Antibody Fv variants against UPF0235 protein FD136_1592

Target, UPF0235 protein FD136_1592 from Bacteroidota: MESFYSWDDDVLVLNILGTPGAKLNKIGKVKGNQLKVSVTAQPTDGKATDHMIAFLATQFKVAQKDIELVFGQFSIHKQLRIKNPSKLPAGITRK

Starting Fv, numbered sequentially along each chain: VH: QVQLVQSGAEVKKPGASVKVSCKGSGYNFTGYEIHWVRQAPGQRLEWIGEIIPKFGITKYNQKFKGRVTLTVDISASTAYMELSSLRSEDTAVYYCARLVYSSMYATAFDIWGQGTLVTVSS VL: DVVMTQSPLSLPVTPGEPASISCRSSQSVLGSGGVNYLNWYLQKPGQSPQLLIYGASIRASGVPDRFSGSGSGTDFTLKISRVEAEDVGVYYCMQTYDLPLTFGQGTKVEIK

This is the structural model for those sequences.
């Protein structure tokens, strides 16, 4: 609850606060229990979520199919599950 | 087993309010969205709104704007729908349903509550 | 709002015969990832709806293979290859592409 991430075995559970319509895709700062993630796609439709997942797949070095949206299709508040990421951006540590 | 169990039938007078509960069991309650849908006699299913329990974030069908409030009690694994200023046309079976995402981000209501009949009559 | 239109609204069938139900959306429900945000549900008499098909064509767990879904964008079809007595009820399509989530009118399938 208090962290923006947790681990379910090898699966990273990640709380996201999306910023759609940004000038570039980037992983931003932690805000409360959420990691800010900017994407260039427009707000809160299937395109923005798909775009964010594709971007995060490159950042965590996984295939897109290894990222599962848990909730928040229509919200900037999302939760993702990332299976066995081989790269962990700054601030995330294993177990 | 995964299930959603709703509170029992209600009979209300016009102008009153009703609060329907939906208790989830057999799964991680905060890991899924809860949606509310109703079905008036002889009519199609109608989406009322959604709540994301982990953050308490709601979205409502504009048809019900100002009359519906969705809440959760995470410690009780229970979602609530309150509908105020009841009218006879609000007579319907009210369902809660769990939204899931599957591979490639397809979405669906995989588990439904048993339904709660709300009858509004004078 | 995305309007979902089903046809026919009433479908009497003989057991063992095929059945086909059409669903049309007023705008595309095809997402940017190639997924159709279209579900099919069956509501048997006296029961809650139950999920049959999601993603336009993917059977939910436990759904017999006599049920199949097809279509993309705005035109969708649910087929039952051989109708059984347990298949009676009202079938609904639903889109999850945009809010509010919307259902078709329903197609009542009956044995006669």
């Amino acid at each position: 609850m208090e962290s923006f991430y947790s681990w379910d075995d090898d699966v990273l559970v990640l709380n996201i606060l999306g910023t759609p319509g940004a000038k570039l895709n980037k992983i931003g700062k932690v805000k409360g229990n959420q990691l800010k993630v900017s994407v260039t796609a427009q707000p809160t439709d299937g395109k923005a979520t798909d775009h964010m997942i594709a971007f995060l797949a490159t950042q965590f070095k996984v295939a897109q199919k290894d990222i599962e949206l848990v909730f928040g299709q229509f919200s900037i508040h999302k939760q993702l599950r990332i299976k066995n990421p081989s790269k962990l951006p700054a601030g995330i540590t294993r177990k | 087993q995964v299930q959603l169990v709703q509170s029992g039938a209600e009979v209300k007078k016009p102008g009153a309010s009703v609060k329907v509960s939906c208790k989830g069991s057999g799964y991680n309650f905060t890991g899924y969205e809860i949606h509310w849908v109703r079905q008036a006699p002889g009519q199609r299913l109608e989406w009322i709104g959604e709540i994301i329990p982990k953050f308490g974030i709601t979205k409502y069908n504009q048809k019900f704007k100002g009359r519906v409030t969705l809440t959760v009690d995470i410690s009780a694994s229970t979602a609530y729908m309150e509908l105020s200023s009841l009218r006879s046309e609000d007579t319907a079976v009210y369902y809660c349903a769990r939204l899931v995402y599957s591979s490639m981000y397809a979405t669906a209501f995989d588990i439904w509550g048993q339904g709660t009949l709300v009858t509004v009559s004078s | 709002d995305v309007v979902m239109t089903q046809s026919p609204l009433s479908l009497p069938v003989t057991p063992g015969e095929p059945a086909s139900i059409s669903c049309r959306s007023s705008q595309s429900v095809l997402g940017s990832g190639g997924v159709n945000y279209l579900n099919w549900y069956l509501q048997k008499p006296g029961q809650s709806p139950q999920l049959l098909i999601y993603g336009a064509s993917i059977r939910a767990s436990g759904v017999p293979d006599r049920f199949s879904g097809s279509g993309s964008g705005t035109d969708f079809t649910l087929k039952i290859s051989r109708v059984e007595a347990e298949d009676v009820g009202v079938y609904y399509c639903m889109q999850t592409y945009d809010l509010p989530l919307t259902f078709g009118q329903g197609t009542k399938v009956e044995i006669k």

All structures and binding effects described here were predicted by computation, and none was measured.

1. L:G33F, in CDR-L1, increased predicted affinity and became the incumbent (H: and L: mark the binder's heavy and light chains; target residues have no prefix). The glycine had offered only a backbone hydrogen bond to D50, whereas phenylalanine lay against the helical residues D50, I53, A54 and Q64. H:Y105 also gained a hydrogen bond to the I67 backbone, and L:S32 settled against D50. Fuller coverage of this patch may explain the gain.

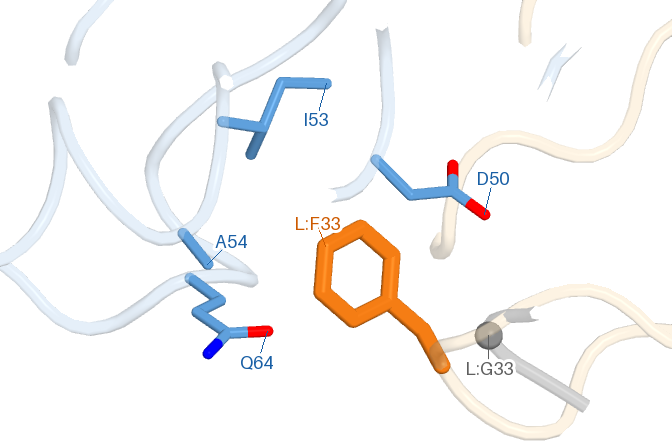
L:G33F beside D50, I53, A54 and Q64, with the old side chain gray, the new one orange and target residues blue. In every panel, a dashed line is a polar contact in that particular model; the text goes by what most predictions agree on, which may be fewer bonds.

2. L:I58N, in CDR-L2, left predicted affinity essentially unchanged and was not kept. Neither side chain held a steady contact with the target, which probably explains why the switch from nonpolar to polar mattered little.

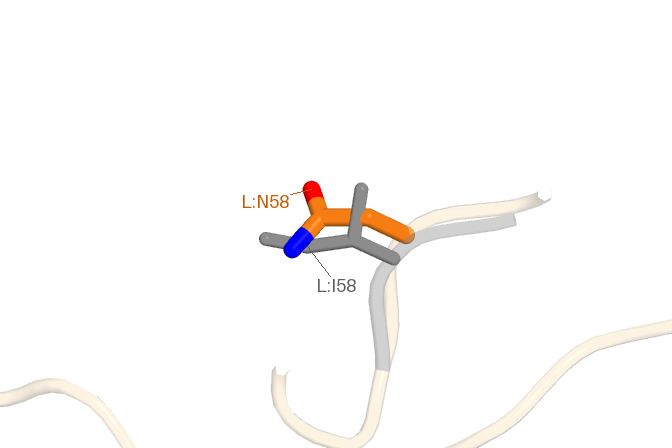
L:I58N, with no target residue near enough to be drawn.

3. H:F55Y, in CDR-H2, was computed to be favorable and was carried forward. The ring stayed against Q34, F71 and H77, gave up its contact with N15 and gained a hydrogen bond to Q34. Tyrosine plausibly suited this partly polar site by adding a hydroxyl while preserving aromatic packing.

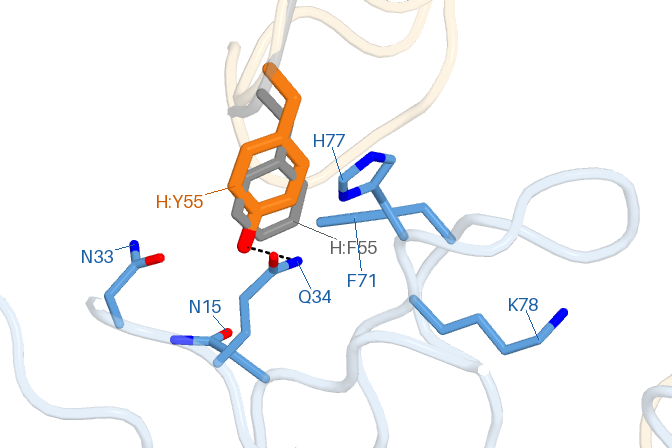
H:F55Y among N15, Q34, F71 and H77.

4. H:K54W, L:G31Y and L:L99V together produced a large predicted loss, and the incumbent stood. Beforehand, H:K54 had formed a salt bridge with E2 and rested on F71, L:G31 had grazed D50, and L:L99 had leaned on F74. The variant could not be placed reliably on the target, so its contacts were unknown. Losing the charge pair or crowding the interface with two large rings could have contributed, but no substitution could be singled out.

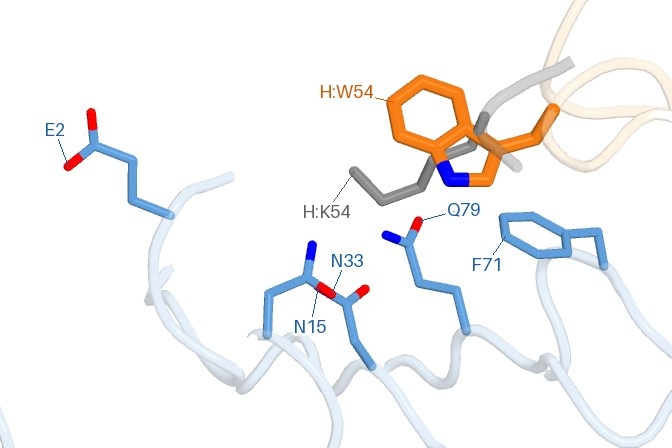
H:K54W with E2, F71 and neighboring target residues.

5. L:L30D with L:L99W made the Fv less likely to bind, by the model, and both were dropped. In CDR-L1, L:L30 had lacked a steady contact, and the aspartate only brushed K47, forming no salt bridge. In CDR-L3, tryptophan met F74 as leucine had, and H:K59 joined it there. These contacts did not account for the loss.

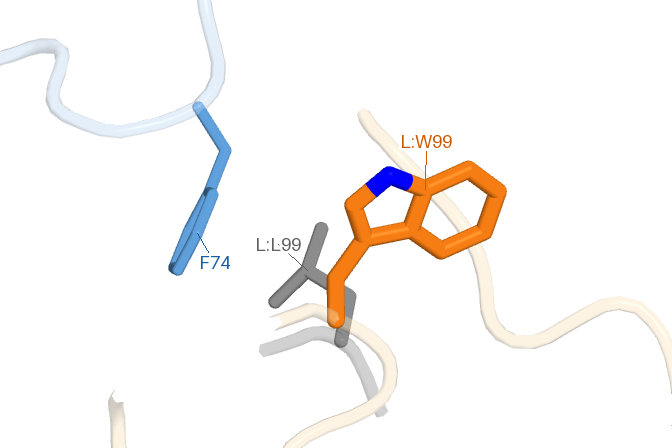
L:L99W next to F74.

6. H:Y55R sharply decreased predicted affinity and was discarded. Arginine still lay against Q34 and H77 and hydrogen-bonded to N33 in place of Q34, but the F71 contact disappeared. Phenylalanine and tyrosine had both reached F71, suggesting that a flexible, charged side chain was a poor replacement for a ring here.

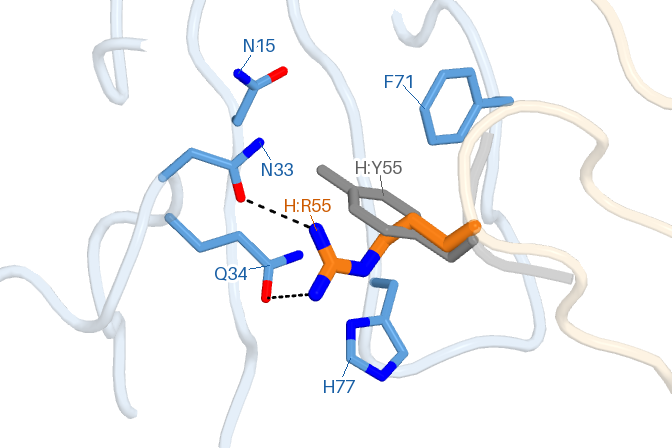
H:Y55R near N33, Q34, F71 and H77.

7. H:Y101G with L:D98H gave a predicted gain and became the incumbent. In CDR-H3, the tyrosine had covered L69, V70, F71 and Q73 and hydrogen-bonded to the Q73 backbone; glycine merely skimmed E68 and L69. In CDR-L3, the aspartate had scarcely reached F74, while histidine packed against D45 and hydrogen-bonded to it. The L:L99 backbone also bonded to D45, and L:Y97 replaced L:Y37 as a hydrogen-bond partner of D50. Exchanging a negative charge for a hydrogen-bond donor near acidic D45 may have outweighed the lost ring, although neither substitution was tested alone.

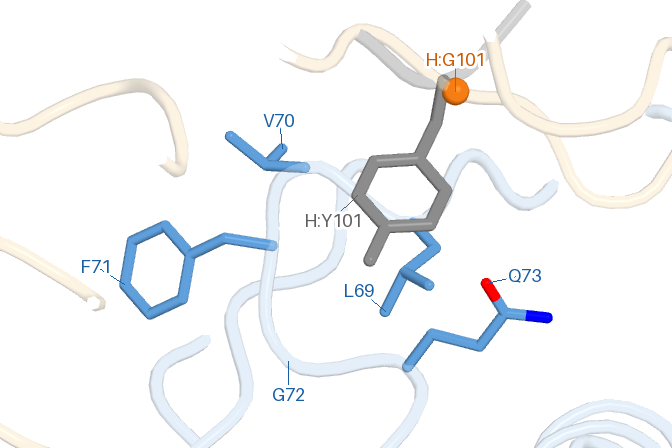
H:Y101G alongside the target stretch from L69 to Q73.

8. L:F33N was computed to be roughly neutral, so phenylalanine stayed. Packing across D50, I53, A54 and Q64 shrank to glancing contacts with D50 and Q64, and L:S32 lost a hydrogen bond and packing with D50. Meanwhile, L:Y37 regained its bond to D50 and H:K59 met F74. These shifts may have compensated, and the ring appeared dispensable in this background.

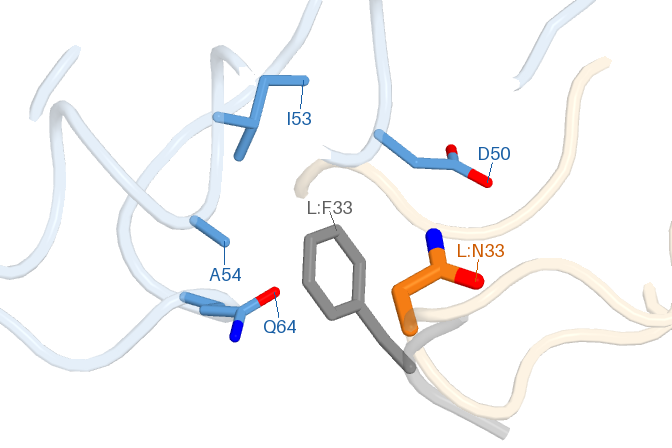
L:F33N facing D50, I53, A54 and Q64.

9. H:I57A, H:G101Y and H:T107A together increased predicted affinity, and all three were carried forward. The restored tyrosine again spanned L69, V70, F71 and Q73 and bonded to the Q73 backbone. H:A57 kept the H77 contact despite its smaller size, while H:A107 gave up the threonine's hydrogen bond to Q73. The bonds from H:Y55 to Q34 and from the L:T96 backbone to Q73 also vanished. Recovered aromatic packing, now alongside L:H98, was a plausible reason for a gain despite these lost bonds, but the three effects were not separated.

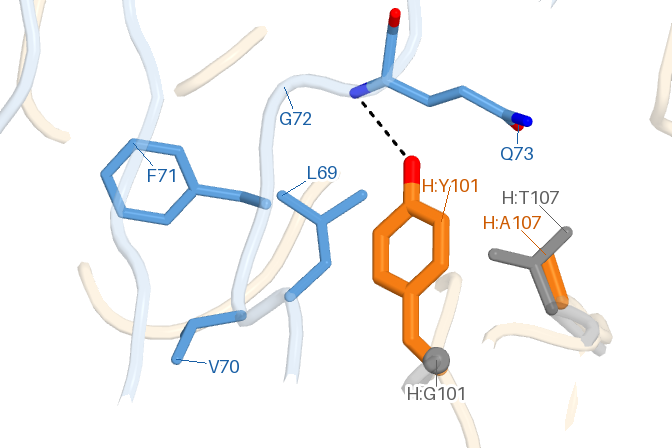
H:G101Y and H:T107A with L69, V70, F71, G72 and Q73.

10. H:K59I with L:Y97T brought no clear predicted gain or loss, and the incumbent remained. Isoleucine rested on F74, which the lysine had only grazed. L:Y97 had packed against G46, K47 and D50, with a backbone-to-backbone hydrogen bond to G46 and another bond to D50; threonine made only marginal contact with D45 and F74. Also lost were the L:S32 backbone bond to D50 and the packing of L:F33 on A54 and L:L101 on F74. The new nonpolar contact may have offset some of this, but the contacts did not fully explain the tie.

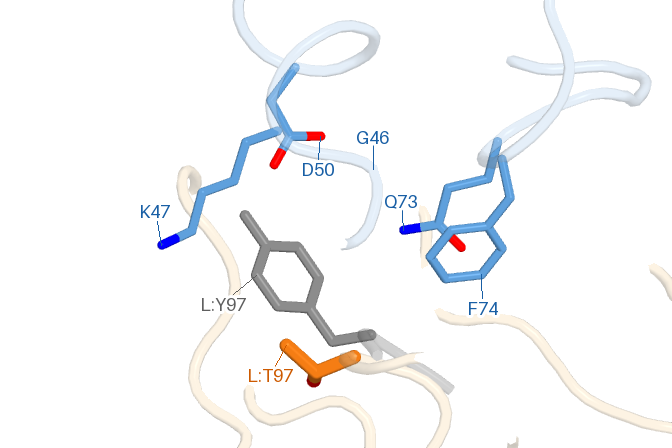
L:Y97T near G46, K47, D50 and F74.

11. L:S32K left the Fv about as likely to bind, by the model, and was not adopted. Lysine retained the backbone hydrogen bond and packing with D50, lost the serine's side-chain bond and added contact with A54. No salt bridge to D50 appeared, so the positive charge seemed to offer little.

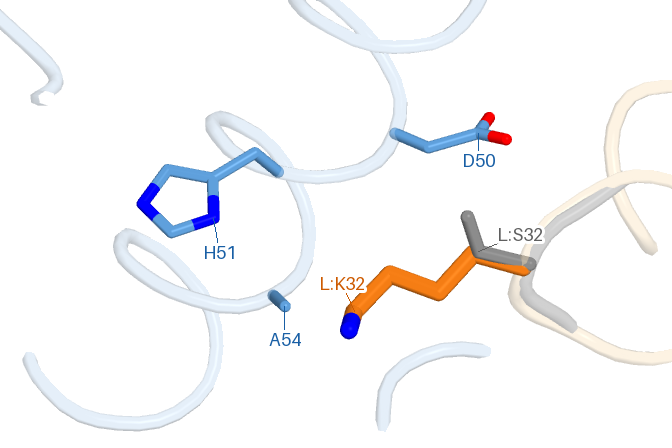
L:S32K beside D50, H51 and A54.

12. H:I52V, H:A57L and L:L99Y were computed to be strongly unfavorable in combination, and none was kept. The three positions held on to their respective partners, F71, H77 and F74. The L:Y99 backbone even added a hydrogen bond to D45, and H:M104 reached K65. Extra bulk at H:57 or L:99 might have strained the fit, but the contacts showed no evident cause.

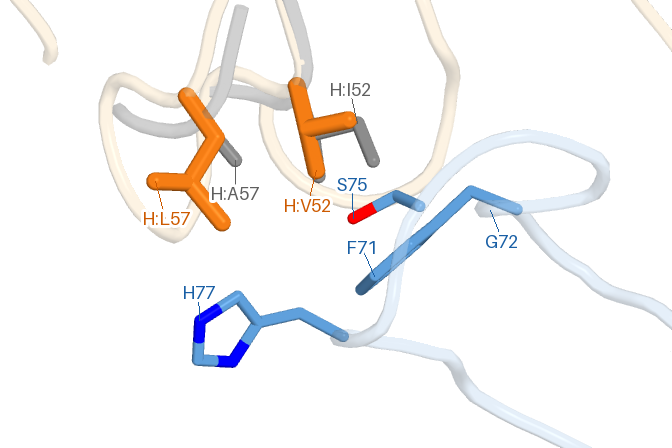
H:I52V and H:A57L with F71, G72, S75 and H77.

13. L:L99W on its own made no appreciable difference to predicted affinity, and leucine was retained. Tryptophan kept the F74 contact and added a backbone hydrogen bond to D45, while H:K59 also settled on F74. A large ring was thus tolerated. This cast suspicion on L:L30D in round 5, although the incumbent had changed since then.

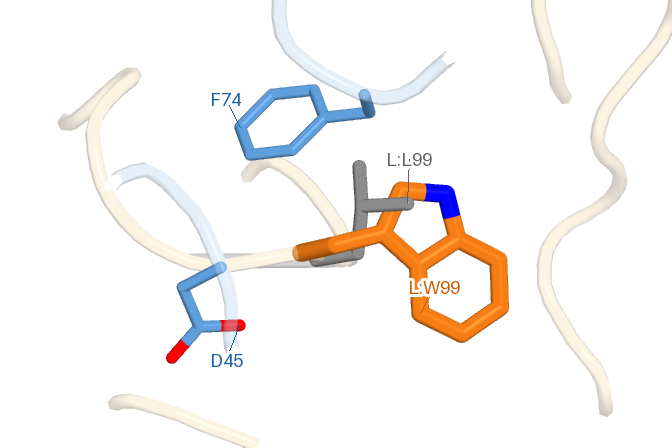
L:L99W with D45 and F74.

14. H:A57H, L:Y97L and L:L99I led to a predicted loss and were set aside. H:H57 kept the H77 contact and added packing and a hydrogen bond with S75, and L:I99 stayed on F74. L:L97 preserved the contacts with G46 and K47 but none with D50, and neighboring L:H98 let go of D45 entirely. New packing by H:K59 on F74 and H:M104 on K65 apparently did not compensate. Disengaging CDR-L3 from both aspartates was a plausible cause, though it could not be assigned to one substitution.

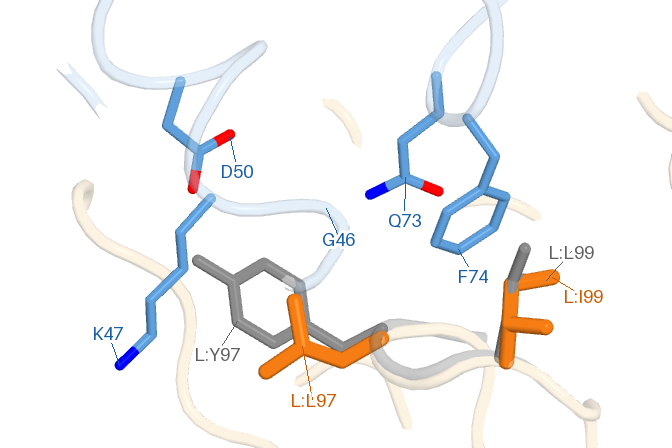
L:Y97L and L:L99I near G46, K47, D50 and F74.

15. H:Y32F, H:I52V and L:Y37A left predicted affinity about level, and the incumbent stayed. H:Y32 in CDR-H1 had only brushed F71, and L:Y37 had done the same with D50 and Q73; neither replacement made a steady contact. Valine met F71 as isoleucine had. Its tolerance here suggested that H:I52V alone had not caused the loss in round 12.

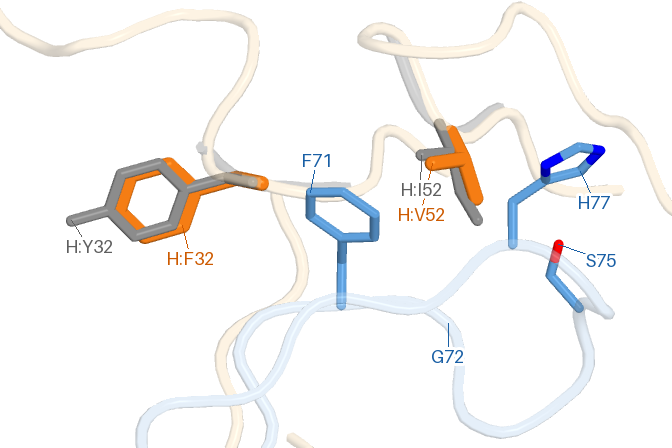
H:I52V and H:Y32F with F71, G72, S75 and H77.

The best design overall was the incumbent from round 9: VH: QVQLVQSGAEVKKPGASVKVSCKGSGYNFTGYEIHWVRQAPGQRLEWIGEIIPKYGATKYNQKFKGRVTLTVDISASTAYMELSSLRSEDTAVYYCARLVYSSMYAAAFDIWGQGTLVTVSS VL: DVVMTQSPLSLPVTPGEPASISCRSSQSVLGSFGVNYLNWYLQKPGQSPQLLIYGASIRASGVPDRFSGSGSGTDFTLKISRVEAEDVGVYYCMQTYHLPLTFGQGTKVEIK

It differed from the start by H:F55Y, H:I57A, H:T107A, L:G33F and L:D98H. By the model, it was far more likely to bind than the starting Fv, and its interface was predicted with confidence.

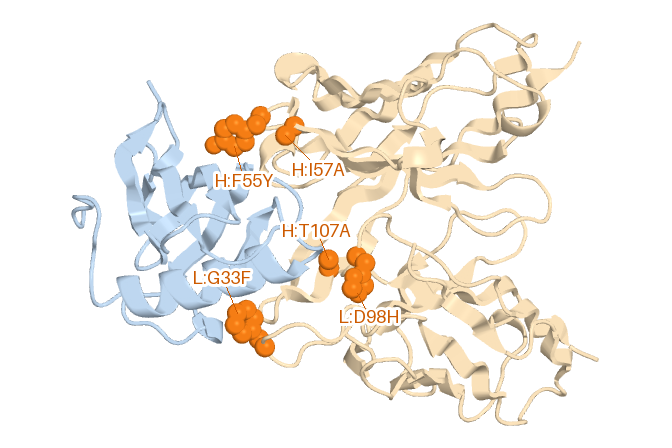
The final complex, with the target pale blue, the binder pale orange and side chains that differ from the start as orange spheres.

The predictions favored aromatic and nonpolar coverage of the target from L69 to H77. H:Y101 lay along L69, V70, F71 and Q73, and F71 was also surrounded by H:E33, H:I52, H:K54 and a ring at H:55, where tyrosine did best. Alanine at H:57 sufficed against H77, and leucines at L:99 and L:101 served for F74. H:Y105 and L:F33 covered the helical patch around I53, although asparagine at L:33 did about as well in one background.

At the target's acidic residues, the predictions favored hydrogen-bonding or oppositely charged partners: L:H98 for D45, L:Y97 and L:S32 for D50, and H:K54 for E2. The clearest thing to avoid was arginine at H:55. Combined substitutions also argued, less directly, against large rings at H:54 and L:31, aspartate at L:30, leucine or histidine at H:57, and changes that detach CDR-L3 from both D45 and D50.